Side-chain replacements in a minibinder against ribosomal protein uL24

The starting design was an 88-residue minibinder that lay with its first two helices against large ribosomal subunit protein uL24.

Target sequence: MASRIKKGDQVIVIAGKDKGKQGEIIRIDGHRVVVSNVNIVKRHTKPNPQRGISGGLIDREAPIHVSNIQILNPMTGKGDRVGFKILDDGCKLRIFRSTGEVIGA

Starting design: SLPPEERVKDLIVDVLDEIGDELPDEVEKMIREGMTDVVEKYADEVARYVNSGEPVKAVELVLRKIGIKDEASIRMVLAAARAIEARR

Modelled complex:
């Protein structure tokens, strides 16, 4: 379900070359996410003087597969799975599966 | 033009998004936590199944190599994977 992870979530990388790194989700694009300080690559950036961009090879976070990450549970300091709590009005709240606490509270 | 490994990972995530709550908790956990390492470890076999038009067999390989023994759960995952592939 697309709502399991959201922009701004704190996550930990559980697989791949950046395993163990933690960061914030900057962007979600289908099955890929961009996580702050994770999967840094050099990118040729076109100069744009009108916007103050000088260009050249610039470090940028590249997308990684969603299977490489888990939400970070701040209570345990570990990766966790997302669960849901359904309120009486039918709204879903995301919860940490290990502790039952609401994500983002 | 996805690489075969990426296509299988996408398919498994899609299955879990549709039916993950219907699986035993430990089975879902094993899949989410083990799938990436297993797909990478068995990449050549995964690629052979995908390239021969059998991506659901690649999913089965991954589930068994993760160590899932619950045959009912395997059948549920594979049925969902077939349904997703049929919609493409």
């Amino acid at each position: 379900m697309a709502s399991r992870i959201k922009k701004g979530d704190q996550v930990i990388v559980i697989a791949g070359k950046d395993k163990g790194k933690q960061g914030e989700i900057i962007r979600i694009d289908g099955h890929r996410v961009v996580v702050s300080n994770v999967n840094i690559v050099k990118r040729h950036t076109k100069p744009n003087p009108q916007r103050g961009i000088s260009g050249g090879l610039i470090d940028r976070e590249a997308p990684i597969h969603v299977s490489n990450i888990q939400i970070l549970n701040p209570m345990t300091g570990k990766g966790d799975r997302v669960g849901f709590k359904i309120l009486d009005d039918g709204c879903k709240l995301r919860i940490f599966r290990s502790t039952g606490e609401v994500i983002g509270a | 033009s996805l690489p075969p490994e990426e296509r299988v990972k996408d398919l498994i995530v899609d299955v879990l998004d549709e039916i993950g709550d219907e699986l035993p908790d430990e089975v879902e956990k094993m899949i989410r936590e083990g799938m990436t390492d297993v797909v990478e470890k068995y990449a050549d076999e995964v690629a052979r199944y995908v390239n021969s038009g059998e991506p659901v067999k690649a999913v089965e390989l991954v589930l068994r190599k993760i160590g899932i023994k619950d045959e009912a759960s395997i059948r549920m995952v594979l049925a969902a994977a077939r349904a997703i592939e049929a919609r493409r």

The binder's first helix ran from His31, Arg32, His65 and Val66 of the target to its amino terminus, at Met1 and Arg4. The second faced the target's Arg81, Arg97, Gln70, Ser67 and Ala15. All structures and outcomes described here were computed, and none was checked by experiment. Each variant was made from, and compared with, the best design so far, called the incumbent. Replacements always refer to the binder.

1. Asp10Glu+Lys29Asp altered both helices. Asp10 had touched the target's His31, formed a salt bridge with its Arg32 and hydrogen-bonded to its His65, while Lys29 had rested against target Arg81. Modeling suggested that the pair greatly loosened binding relative to the incumbent. The variant could not be placed reliably. A longer acid may have fitted poorly at position 10, or a shorter side chain at 29 may have missed Arg81, but the effects were not separated.

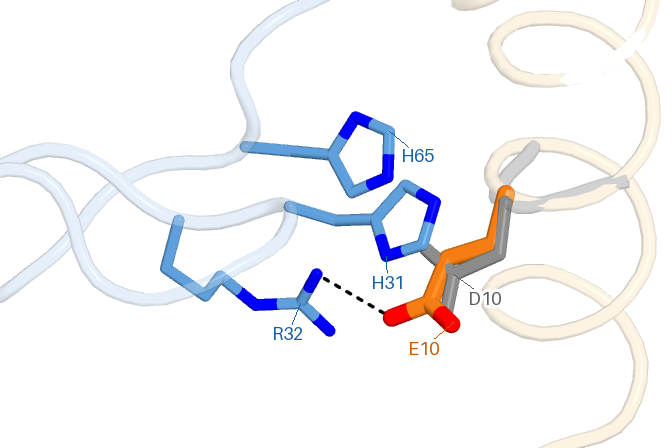
Asp10Glu with target His31, Arg32 and His65, showing the old side chain in gray, the new one in orange and the target's residues in blue. These views use one predicted model apiece and draw its polar contacts as dashes; only those that persist from model to model count as bonds in the text.

2. Glu6Lys+Asp21Ser replaced first-helix acids that had formed salt bridges with target Arg32 and Arg4, respectively. It left the predicted hold on the target far looser than the incumbent's. Lys6 lay against the like-charged target Arg32, and Ser21 found no lasting partner, although binder Thr36 gained a hydrogen bond to target Asn68. Lost charge pairing at either site, or both, was the likely cause.

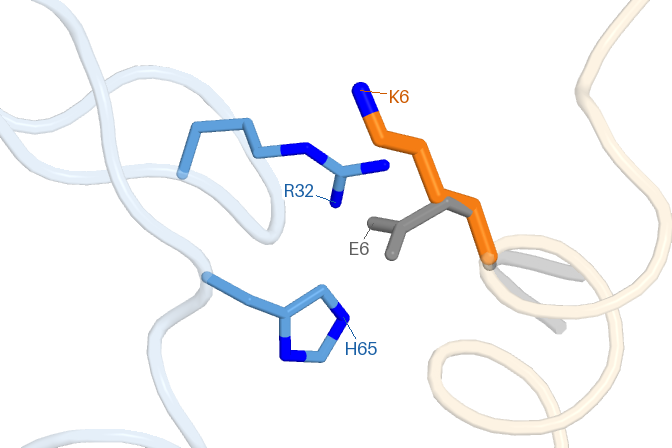
Glu6Lys with target Arg32 and His65.

3. Glu28Asp shortened a second-helix acid that had bridged target Arg81 and Arg97. If tested, it was expected to come out about level with the incumbent, and it was not kept. Asp28 paired with Arg81 alone, while binder Asp21 took up Arg97 and binder Arg32 met target Met1. Binder Asp17 lost its link to target Arg4, as did binder Glu33 to target Gln70. These gains and losses may have balanced.

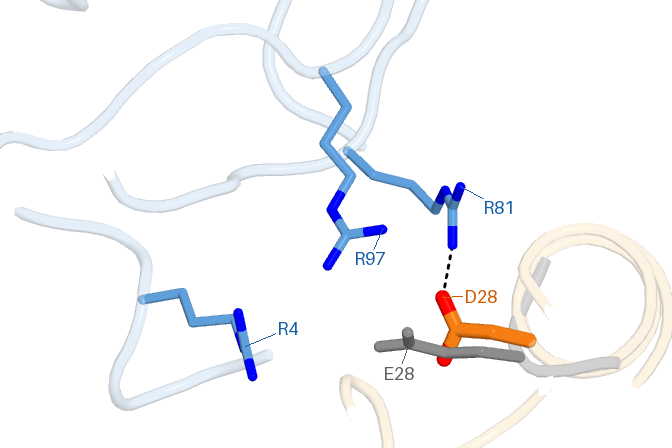
Glu28Asp with target Arg4, Arg81 and Arg97.

4. Asp10His+Gly34Asn replaced the aspartate beside target His31, Arg32 and His65, along with a second-helix glycine that had no persistent target contact. This binder was predicted to bind far less avidly than the incumbent. No dependable arrangement of the complex emerged. Removing the charge opposite target Arg32 was a plausible cause, though that replacement was not examined alone.

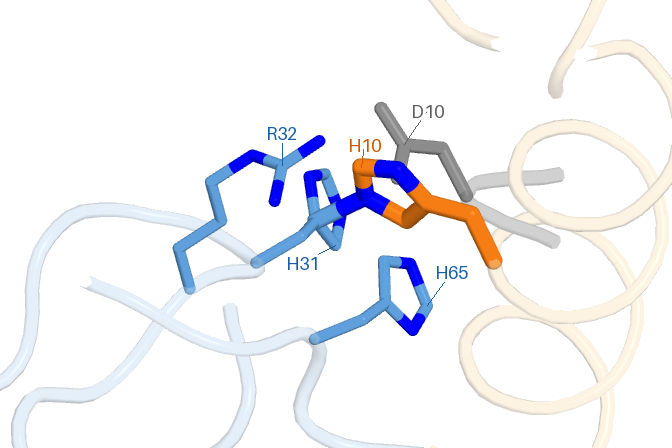
Asp10His with target His31, Arg32 and His65.

5. Glu33Asp shortened the second-helix residue that had hydrogen-bonded to target Gln70. The binding prediction was a gain, and the variant became the incumbent. Asp33 bonded to the same partner, so the contacts did not explain the improvement. A shorter side chain may have given up less freedom in forming the bond.

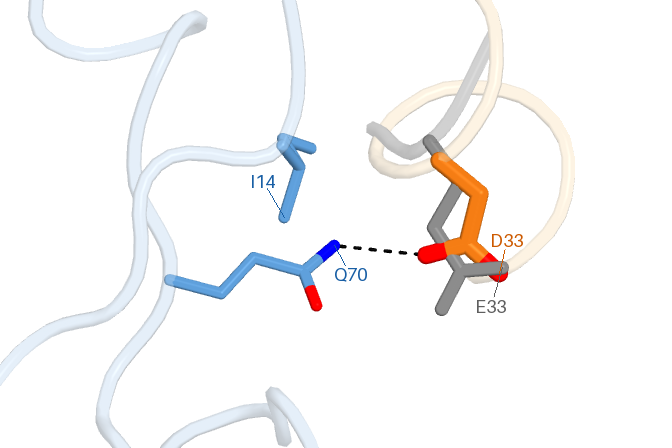
Glu33Asp with target Ile14 and Gln70.

6. Met35Ile put a branched side chain in the second helix, where methionine had leaned on target Ser67. The modeled complex suggested essentially unchanged binding, and the incumbent stayed. Ile35 still met Ser67, while binder Thr36 traded its hydrogen bond to the Ser67 backbone for one to target Asn68. A nonpolar residue of similar size apparently sufficed.

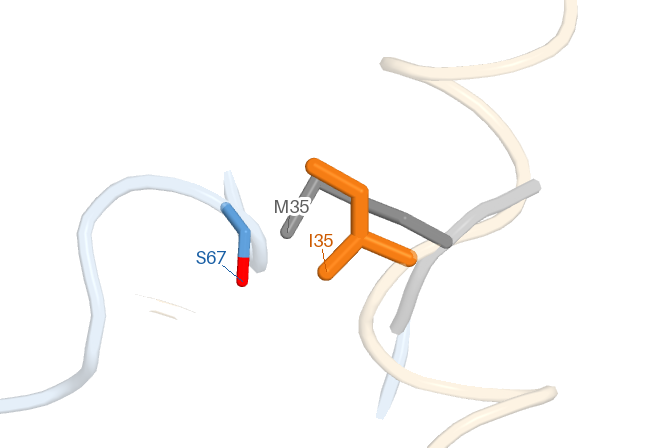
Met35Ile with target Ser67.

7. Asp17Leu replaced a first-helix acid that had touched target Met1 and hydrogen-bonded to its backbone. It left the computed hold much looser than the incumbent's. The binder's position became uncertain. Leucine's side chain cannot form hydrogen bonds, which probably deprived the target's amino terminus of a polar partner.

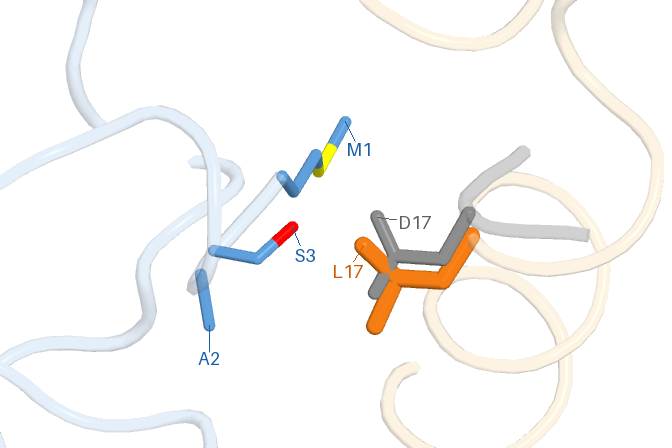
Asp17Leu with target Met1, Ala2 and Ser3.

8. Arg32Gln changed the binder's own Arg32, in the second helix, which had lain against target Arg81 and near target Arg4. The variant was expected to come out ahead in a test, and it became the incumbent, retaining Asp33. Gln32 touched Arg81 and target Met1. Binder Leu16 also reached Met1, and binder Asp17 gained hydrogen bonds to the backbone of target Ala2 and Ser3. Relief of repulsion between arginines probably let the amino terminus settle closer.

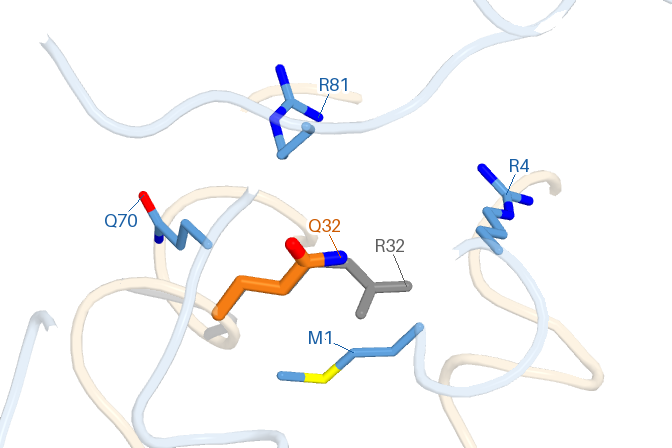
Arg32Gln with target Met1, Arg4, Gln70 and Arg81.

9. Lys9Thr shortened a first-helix residue that had lain along target His65. This binder was predicted to bind much less avidly than the incumbent. Thr9 hydrogen-bonded to His65, and a hydrogen bond involving backbone appeared between binder Asp25 and target Arg81. These apparently could not make up for lysine's long packing surface or its greater preference for helices.

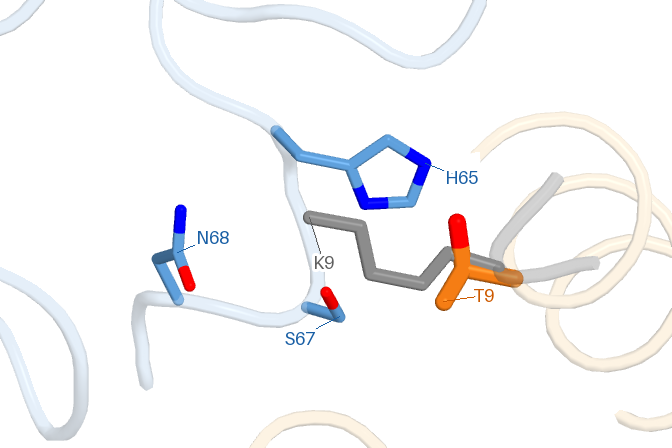
Lys9Thr with target His65, Ser67 and Asn68.

10. Lys29Gln removed the charge from the second-helix residue resting on target Arg81. The binding prediction was a loss against the incumbent. Gln29 kept that contact, but binder Asp25 lost its salt bridge to Arg81. Lysine may have helped to position this neighboring pair, so a positive charge near a target arginine was not necessarily a liability.

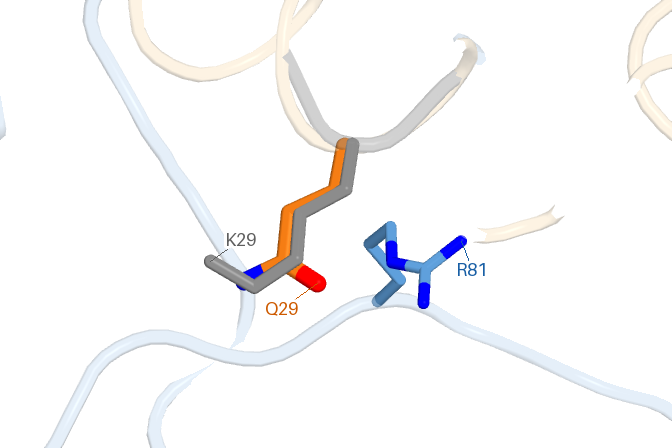
Lys29Gln with target Arg81.

11. Asp33Phe put an aromatic ring in place of the acid bonded to target Gln70. The modeled complex suggested far looser binding than the incumbent's. Phe33 lay against Gln70 without a hydrogen bond, and binder Met35 lost a contact it had by then acquired with target Met1. The site seemed to prefer a small hydrogen-bonding group to nonpolar bulk.

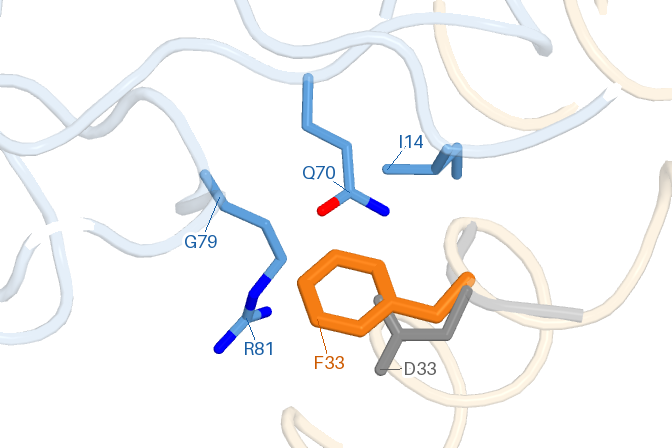
Asp33Phe with target Ile14, Gln70, Gly79 and Arg81.

12. Lys9Asn+Met35Phe changed the lysine on target His65 and the methionine on target Met1 and Ser67. It left the predicted hold far weaker than the incumbent's. Both new residues kept the old partners, so the contacts offered no explanation. Asparagine's low helix preference or phenylalanine's bulk could have been responsible.

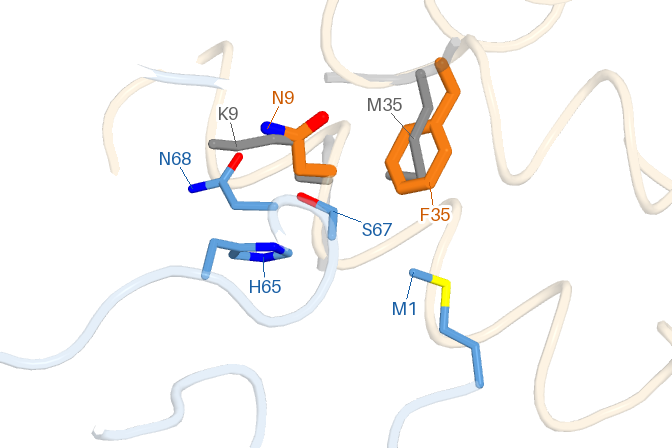
Lys9Asn+Met35Phe with target Met1, His65, Ser67 and Asn68.

13. Asp17His replaced the acid that now touched target Met1 and hydrogen-bonded to the backbone from Met1 to Ser3, as well as to the Ser3 side chain. If tested, it was expected to fall far behind the incumbent. His17 kept only a bond to Ser3, and binder Val13 and Met35 both lost Met1. As with leucine, the likely deficit was a compact carboxylate able to accept hydrogen bonds from the backbone.

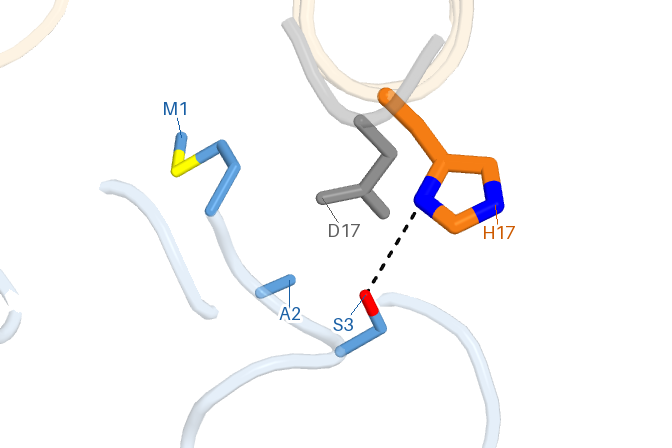
Asp17His with target Met1, Ala2 and Ser3.

14. Lys9His placed a ring where lysine had met target His65. This binder was predicted to bind far less avidly than the incumbent. It adopted no trustworthy position on the target. Together with the threonine and asparagine variants, this suggested a need for lysine's reach, charge or helix preference, without distinguishing among them.

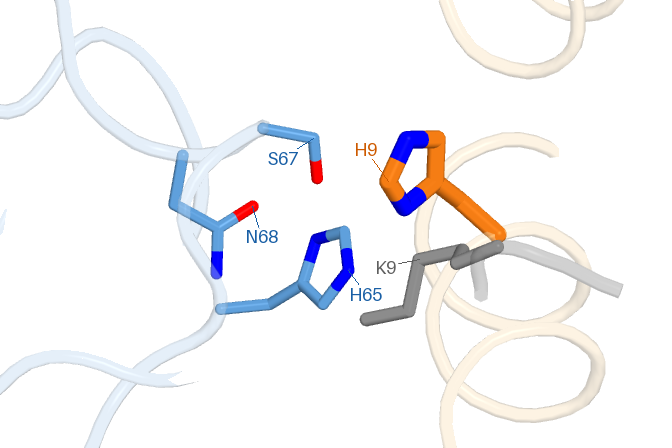
Lys9His with target His65, Ser67 and Asn68.

15. Glu28Asp+Gly34Asn shortened the acid bridging target Arg81 and Arg97 and replaced the glycine that lacked a stable target partner. The binding prediction was a gain, and both replacements passed into the new incumbent. Asp28 paired only with Arg81 and Asn34 made no lasting contact, leaving the gain unexplained by the interface. Replacing glycine may have steadied the helix. However, Glu28Asp had been neutral only in an earlier background and Gly34Asn was never tried alone, so neither could be credited.

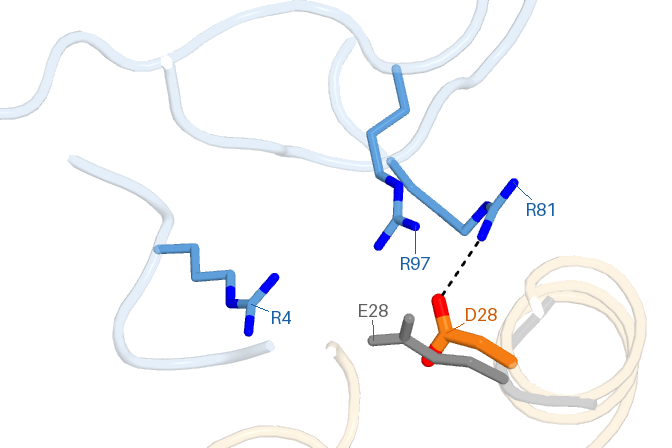
Glu28Asp with target Arg4, Arg81 and Arg97.

16. Met35Leu replaced the methionine touching target Met1 and Ser67. The modeled complex suggested about the same binding, and the incumbent was retained. Leu35 touched only Ser67, and binder Thr36 again exchanged its bond to the Ser67 backbone for one to target Asn68. As with isoleucine, a medium-sized aliphatic side chain seemed adequate.

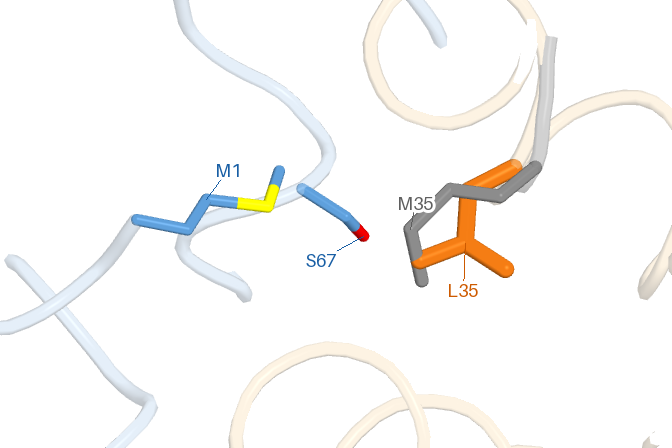
Met35Leu with target Met1 and Ser67.

The best design overall was variant 15, which carried Glu28Asp+Arg32Gln+Glu33Asp+Gly34Asn. It was predicted to bind far better than the starting design, and its interface was modeled with confidence.

Final design: SLPPEERVKDLIVDVLDEIGDELPDEVDKMIQDNMTDVVEKYADEVARYVNSGEPVKAVELVLRKIGIKDEASIRMVLAAARAIEARR

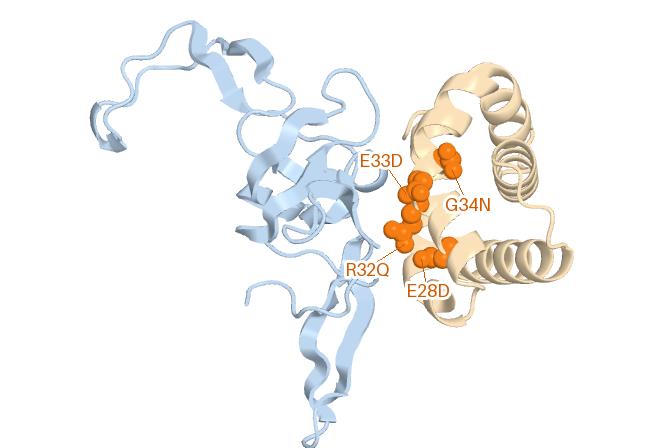
The whole final complex, with the target in pale blue, the binder in pale orange and the side chains that differ from the start as orange spheres.

The predictions favored an acidic binder face matched to the target's arginines: Glu6 and Asp10 opposite target Arg32, Asp21 opposite Arg4, Asp25 opposite Arg81 and Arg97, and Asp28 beside Arg81. Support for positions 6, 10 and 21 came only from paired replacements, and Asp25 was never varied. At the target's amino terminus, they favored aspartate at binder position 17 to engage the backbone, with neutral glutamine at 32. Single replacements also supported lysine at 9 against target His65, lysine at 29 against target Arg81, and a short acid at 33 for target Gln70.

Binder position 35 accepted methionine, isoleucine or leucine, and Asn34 was favored in combination with Asp28. Binder Val13, Asp14, Leu16 and Thr36 completed the modeled interface, but their preferences went unexplored. The predictions argued against arginine at 32, an aromatic ring at 33, shorter neutral residues at 9, and removal of the carboxylate at 17.